User: The target is the KEOPS complex Pcc1-like subunit from Methanosarcinales: MDRAEFSFDFGEGASMVYHALLPETMEVFPRSRAALSVDGGVLRIIVDAEDVTALRAALNTWLRLIKVACEMVEIQS

The starting binder is a nanobody: QVQLQESGGGLVQAGGSLRLSCAASGTTFRIELMGWYRQAPGKEREFVAAIYSDGSTYYADSVKGRFTISRDNAKNTVYLQMNSLKPEDTAVYYCAVVLRDLRTGWDRPYWGQGTQVTVSS

In silico complex, binder last:
């Protein structure tokens, strides 16, 4: 079991980014799972994976999703 | 711990209706998102519908206008009303929820066991 945790300080936009990402935690990812937290303008994500290869793949996917969510929030603001 | 209980599946003729239910039970959580996925034989699991805690809803294009998702906050239950059913809606339907652990603030997904929906032509 390999784990990574990331924190992103999005400020006032954090809850909107969180809202956009929440459904993605329900997607079935091979050999990994994620948890989200939002508090005080900070978004946190924990990714647990079976091994380092699965963790690396999951992290690449999640970082891409976060970038897209941030771009979508920027358009709407 | 957290338990999801699905019900309402079955066999129905094309054009018919079914209502699926999924109740979440357990301690010290708040439901942030509830939804439904489905998986037909030989196919990948696909998104059907979701409802956020604020009541916002989302639907897959294939079910828009025919399916309605709703929730009963007092019962921690999500419903999927499926109207105008077609043979291609035949699948195992899975309840999915994202729950906030009130002690830690972490949101985590949980899945049900699935309920079979079969639509005959």
């Amino acid at each position: 079991m390999d784990r990574a945790e990331f924190s992103f300080d999005f400020g006032e936009g954090a809850s909107m980014v969180y809202h956009a990402l929440l459904p993605e935690t329900m997607e079935v990812f091979p050999r990994s799972r994620a948890a989200l937290s939002v508090d005080g303008g900070v978004l946190r994500i924990i990714v647990d994976a079976e091994d380092v290869t699965a963790l690396r793949a999951a992290l690449n996917t999640w970082l891409r999703l976060i970038k897209v969510a941030c771009e979508m929030v920027e358009i709407q603001s | 711990q957290v338990q999801l209980q699905e019900s309402g599946g079955g066999l129905v003729q094309a054009g018919g209706s079914l209502r699926l239910s999924c109740a979440a039970s357990g301690t010290t959580f708040r439901i942030e998102l509830m939804g439904w996925y489905r998986q037909a034989p030989g196919k990948e699991r696909e998104f059907v519908a979701a409802i956020y805690s604020d009541g916002s809803t989302y639907y897959a294009d294939s079910v828009k206008g025919r399916f309605t998702i709703s929730r009963d906050n007092a019962k921690n239950t999500v419903y999927l009303q499926m109207n105008s059913l077609k043979p291609e809606d035949t699948a195992v339907y899975y309840c999915a929820v994202v729950l906030r652990d009130l002690r830690t603030g972490w949101d985590r997904p949980y899945w049900g066991q699935g309920t079979q929906v079969t639509v005959s032509s």

How does it sit on the target?

Expert: Every structure and binding outcome here comes from computation, not experiment. Numbering is sequential along each chain, with no antibody scheme.

The nanobody's CDR3 loop reaches the target's strands, where its W106 lies against E5, A35, L36, S37, R44, I45 and I46. Binder D107 pairs backbones with target L36 and, like binder R100, hydrogen-bonds to target Y18. Along the helical surface, binder Y52 meets target H19, while binder L33, Y37, A96, V98 and W111 gather around target M26.

User: Binder E32, in CDR1, only grazes target Y18 and L22. Does E32H reduce the hold on the target?

Expert: No, the predicted hold becomes firmer, and this variant becomes the parent for further mutations. H32 makes no lasting contact, but binder L33 now rests on target Y18 and H19, and binder Y58 hydrogen-bonds to target S15. The benefit seems indirect, perhaps a reseating of the nanobody.

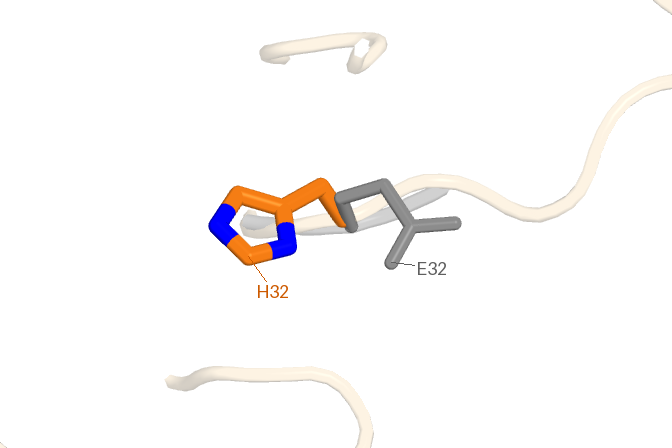
E32H, old binder overlaid on the new pose, with the old side chain gray, the new one orange and no target residue (otherwise blue) within range. Dashes in these pictures mark polar contacts in a single prediction; the discussion ignores those that don't recur across predictions.

User: Binder Y59, in CDR2, brushes target M16. In the model, does Y59K tighten or loosen the complex?

Expert: It loosens the modelled complex greatly. K59 finds no steady partner, the pose shifts, and binder L33 slides back to target L22, P23 and M26, its starting neighbours. The ring may help support the parent's pose.

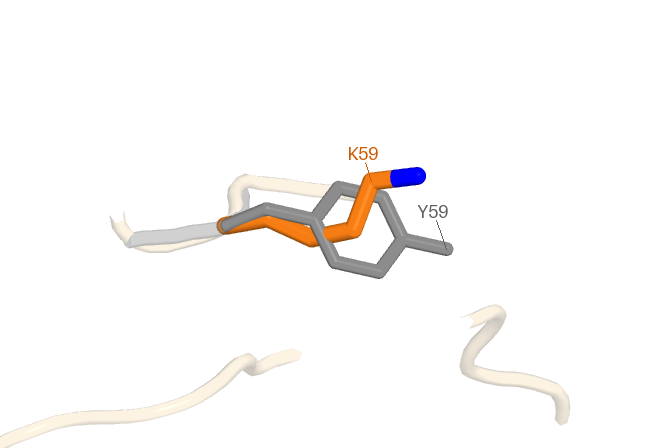
Y59K, old binder overlaid on the new pose, with no target residue within range.

User: Binder Y58, in CDR2, lies against target S15 and M16, hydrogen-bonding to S15. Would Y58D be a gain or a loss for binding?

Expert: A predicted gain, so Y58D joins the parent. D58 hydrogen-bonds to target S15 and H19 and touches M16 and H19. A smaller side chain may fit this helix better, whether or not the extra bond matters.

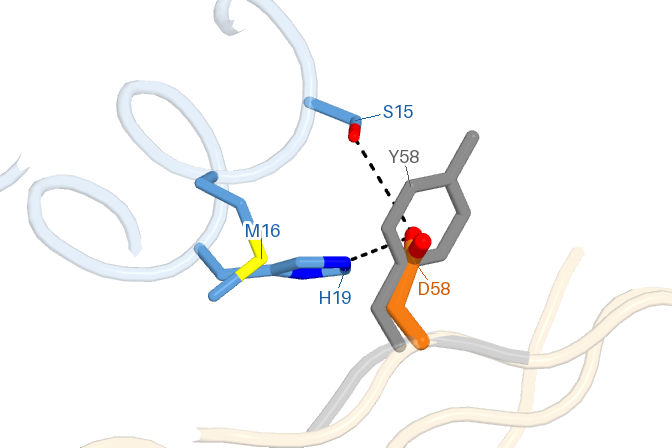
Y58D with target S15, M16 and H19.

User: Binder P109, in CDR3, rests on target L22. If the P109H variant were made, would it lose grip?

Expert: Yes, its predicted grip would loosen sharply. H109 keeps target L22 and hydrogen-bonds to T25, but binder R100 loses a salt bridge to target D39, and binder D107 stops leaning on target Y18. Proline's rigidity probably shapes the loop.

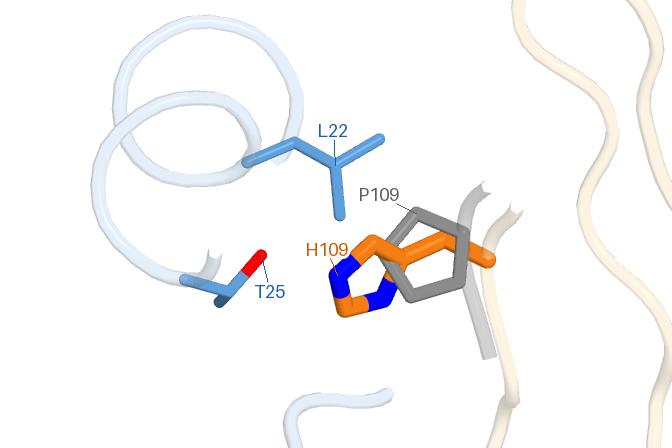
P109H with target L22 and T25.

User: Binder V98, in CDR3, lightly touches target Y18 and L22. Should V98A go into affinity maturation?

Expert: No; it is predicted to undermine binding. A98 grazes only target Y18, binder R100 loses its hydrogen bond to the backbone of target V38, and binder R45 leaves target P23. Valine's bulk may brace CDR3.

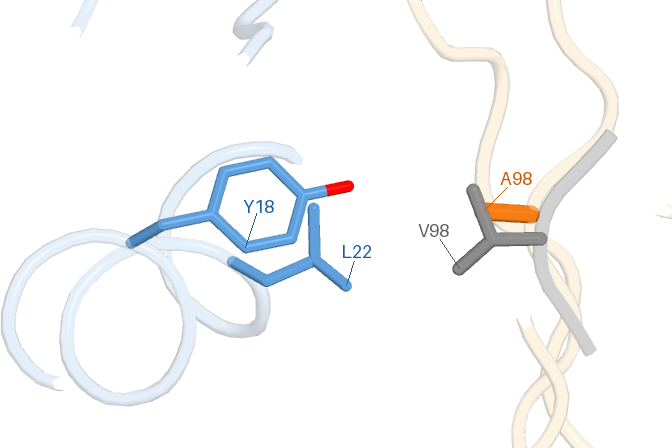
V98A with target Y18 and L22.

User: Does Y59F, at the binder tyrosine that skims target M16, reduce the hold?

Expert: No, the predicted hold is essentially unaffected, and the parent keeps Y59. F59 still skims M16, and binder D61 gains a hydrogen bond to the backbone of target S77. The tyrosine's hydroxyl appears dispensable.

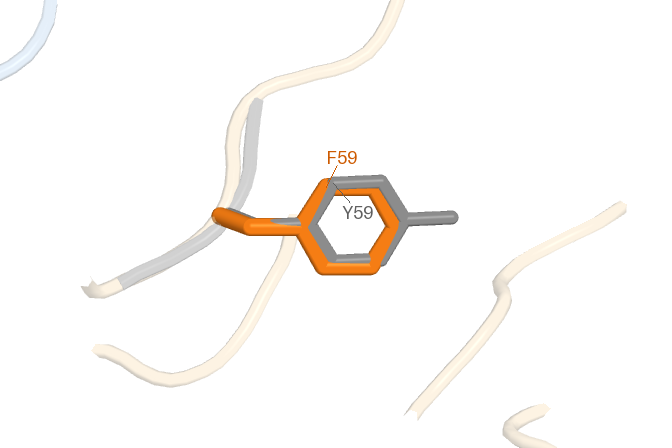
Y59F, with no target residue close enough to draw.

User: Binder L33, in CDR1, sits lightly against target Y18 and H19. Does L33E tighten or loosen the modelled complex?

Expert: It loosens the modelled complex. E33 hydrogen-bonds to target H19, but binder Y37 stops resting on that histidine, and binder D58 loses its bonds to target S15 and H19. A second carboxylate may disturb the arrangement around H19.

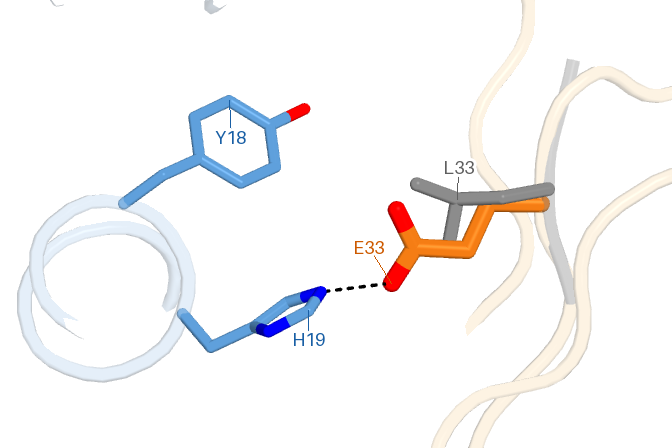
L33E with target Y18 and H19.

User: Binder R100, in CDR3, forms a salt bridge with target D39 and hydrogen-bonds to the backbone of target V38. Would R100P be a gain or a loss?

Expert: A large predicted loss. P100 has no stable contact with the target, probably because it lacks arginine's reach, positive charge and hydrogen-bond donors.

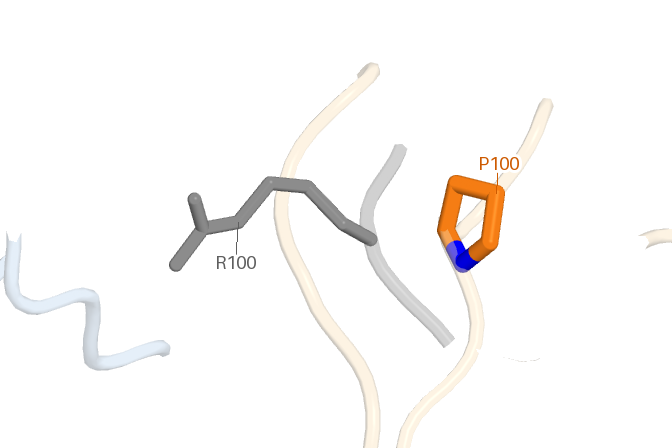
R100P, old binder overlaid on the new pose, with no target residue within range.

User: Binder D58 hydrogen-bonds to target S15 and H19 and touches M16. Would a D58L variant lose grip?

Expert: No, its predicted grip stays about the same, and the parent keeps D58. L58 lies against target S15 and M16, while binder Y37 gains a hydrogen bond to target H19. Aspartate's bonds thus seem replaceable, and being smaller than tyrosine may matter more.

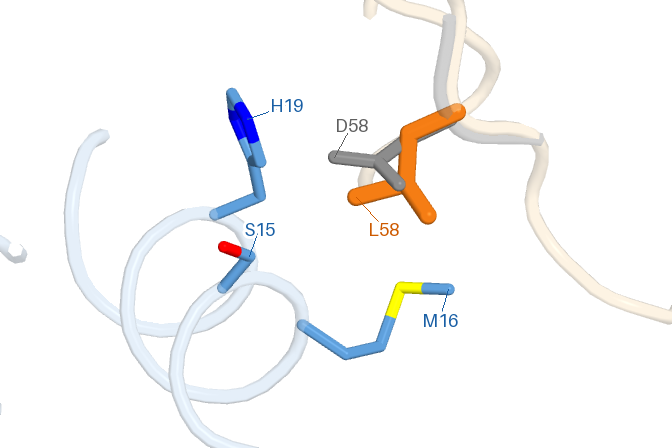
D58L with target S15, M16 and H19.

User: Should P109M, replacing the binder proline on target L22, go into affinity maturation?

Expert: No; it is predicted to undermine binding severely. M109 reaches target L22 and M26, but binder W111 loses target L22 and binder R45 loses target P23. As with histidine, added contact apparently cannot replace proline's compact, constrained shape.

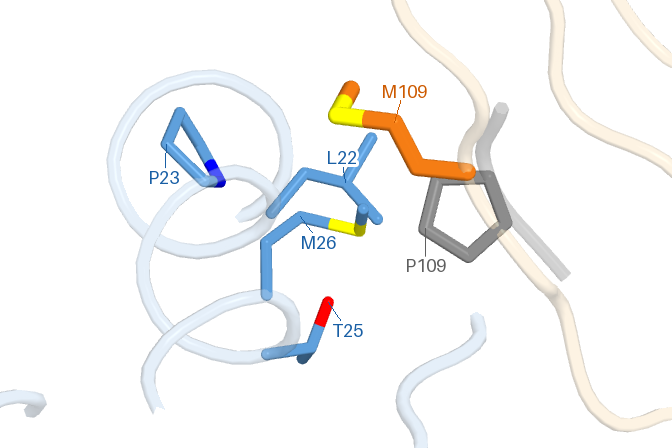
P109M with target L22, P23, T25 and M26.

User: Binder A50, in CDR2, just reaches target H19. Does A50N reduce the hold?

Expert: Yes, the predicted hold is greatly reduced. The model cannot place this variant reliably, so its contacts are unknown. There may be too little room beside H19 for a larger side chain.

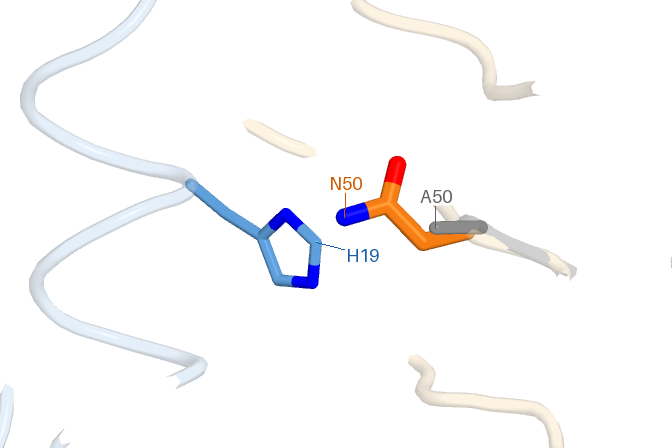
A50N overlaid on the parent's pose, with target H19.

User: Binder D107 hydrogen-bonds to target Y18, touches S37 and pairs backbones with L36. Does D107N tighten or loosen the modelled complex?

Expert: It loosens it drastically in the prediction, leaving no trustworthy pose. Asparagine is similar in size but neutral, which suggests that the carboxylate matters, perhaps as an acceptor for target Y18.

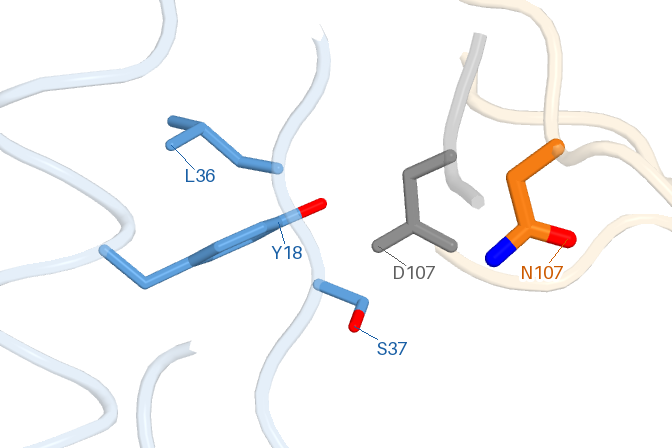
D107N overlaid on the parent's pose, with target Y18, L36 and S37.

User: Binder Y52, in CDR2, hydrogen-bonds to target H19. Would Y52W be a gain or a loss?

Expert: A predicted gain, and Y52W enters the parent. W52 gives up that bond and spreads across target Y18, H19 and V38, though binder R45 leaves target P23. The broader ring probably helps by bridging helix and strand.

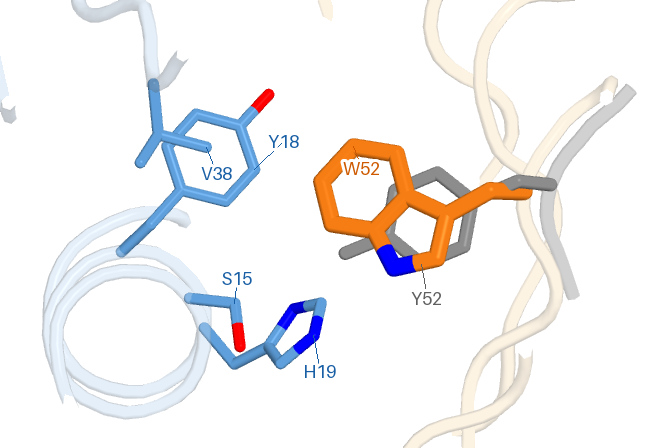
Y52W with target S15, Y18, H19 and V38.

User: Binder R100 still engages target D39 and the V38 backbone. Would an R100T variant lose grip?

Expert: Yes, its computed grip would be far looser. T100 holds no steady contact, the pose moves, and binder W52 comes off target H19. Threonine fares poorly like proline, pointing to the missing arginine as the shared cause.

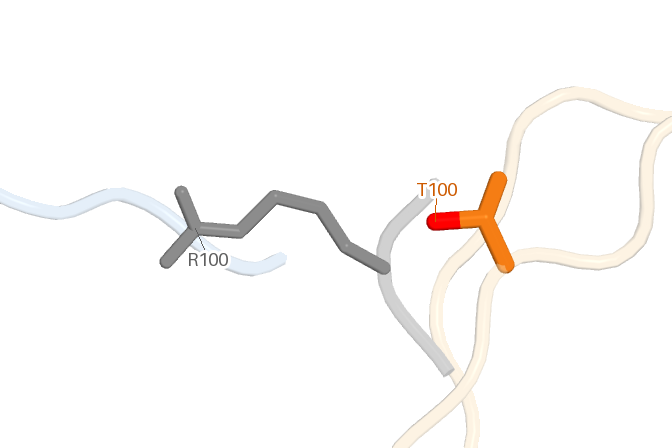
R100T, old binder overlaid on the new pose, with no target residue within range.

User: Binder R30, in CDR1, has no consistent target contact. Should R30P go into affinity maturation?

Expert: Optional; predicted binding seems unaffected, and the parent keeps R30. P30 also has no steady partner, which may explain why so different a residue is tolerated.

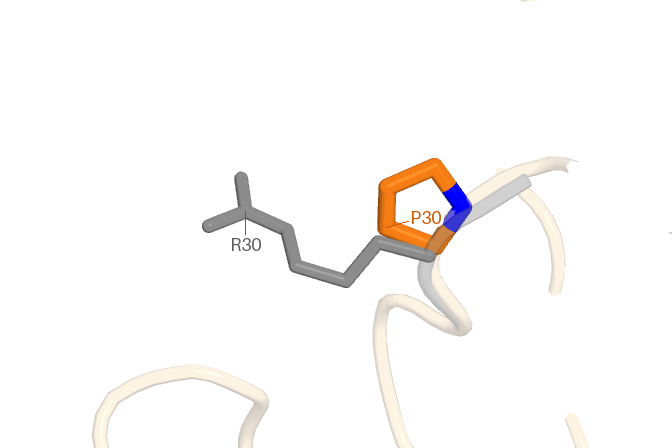
R30P, with no target residue close enough to draw.

User: Binder Y59 still brushes target M16. Does Y59H reduce the hold?

Expert: Yes, the predicted hold falls steeply. H59 makes no lasting contact, the pose shifts, and binder D58 loses its bond to target S15. With phenylalanine tolerated but lysine and histidine not, a hydrophobic ring seems needed. The faint target contact alone does not explain this.

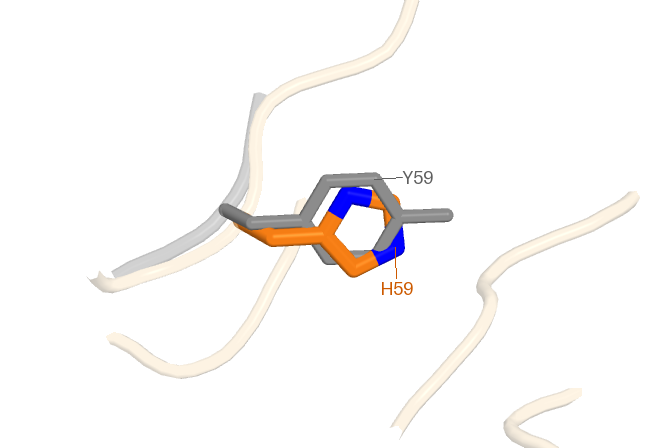
Y59H, old binder overlaid on the new pose, with no target residue within range.

User: Does A50F, at the binder alanine grazing target H19, tighten or loosen the modelled complex?

Expert: It loosens the modelled complex greatly, and no dependable pose emerges. Both a polar and a hydrophobic replacement fare badly here, so size is the likely problem.

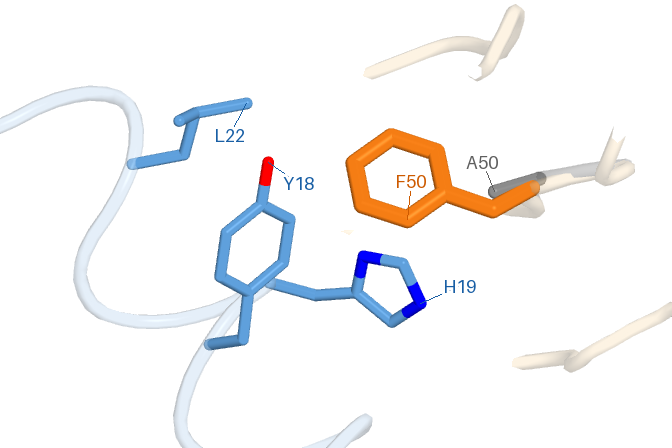
A50F overlaid on the parent's pose, with target Y18, H19 and L22.

User: Binder D107 still meets target Y18, L36 and S37. Would D107G be a gain or a loss?

Expert: A heavy predicted loss, with no reliable placement. Glycine could in principle keep the backbone pairing, but like asparagine it lacks the carboxylate, and it may also slacken the loop.

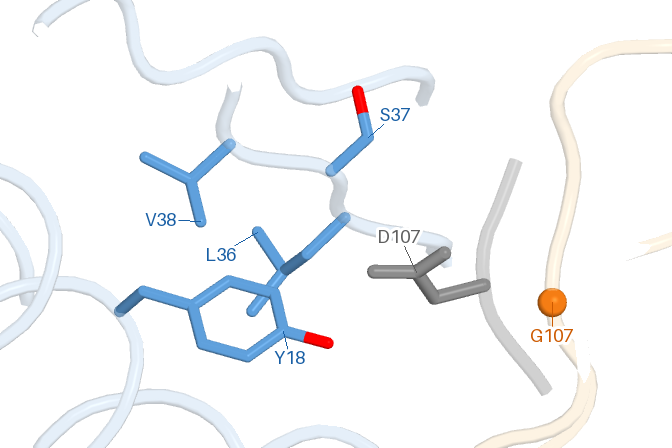
D107G overlaid on the parent's pose, with target Y18, L36, S37 and V38.

User: Which design comes out best overall?

Expert: E32H/Y52W/Y58D, which has a confidently modelled interface and is predicted to bind far better than the start. Its sequence is: QVQLQESGGGLVQAGGSLRLSCAASGTTFRIHLMGWYRQAPGKEREFVAAIWSDGSTDYADSVKGRFTISRDNAKNTVYLQMNSLKPEDTAVYYCAVVLRDLRTGWDRPYWGQGTQVTVSS

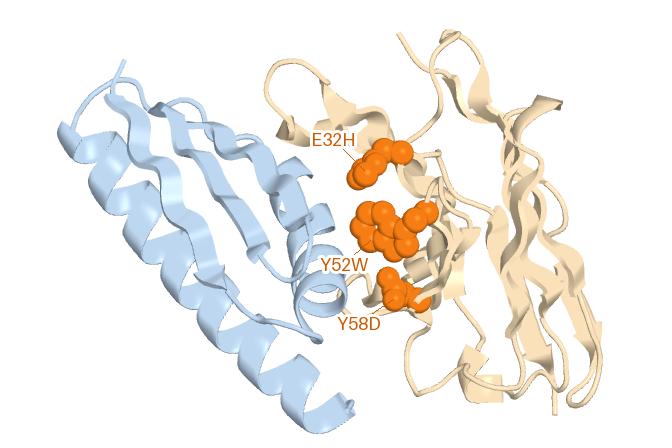
The whole final complex, target pale blue and binder pale orange, with side chains that differ from the start as orange spheres.

User: What does this target want from a binder?

Expert: The predictions favor a CDR3 anchored along the target's strands, with arginine at binder 100 for target V38 and D39, and aspartate at 107 for target Y18 and L36. Binder P109 and V98 probably support that loop. Binder W106 covers a broad patch of strand, though no variant tests it.

Around target H19, they favor a broad tryptophan at binder 52, aspartate or leucine at 58, and a small alanine at 50. Histidine is preferred to glutamate at binder 32, and tyrosine or phenylalanine suits 59, despite little direct contact. The binder's framework residues Y37, R45, F47 and W111, also untested, cover the helical surface from target M16 to M26.

In the binder, the predictions argue against enlarging A50, shrinking V98, making L33 acidic, putting lysine or histidine at 59, or replacing R100, D107 or P109. A new hydrogen bond that disrupts neighbouring contacts is expected to be a poor trade here.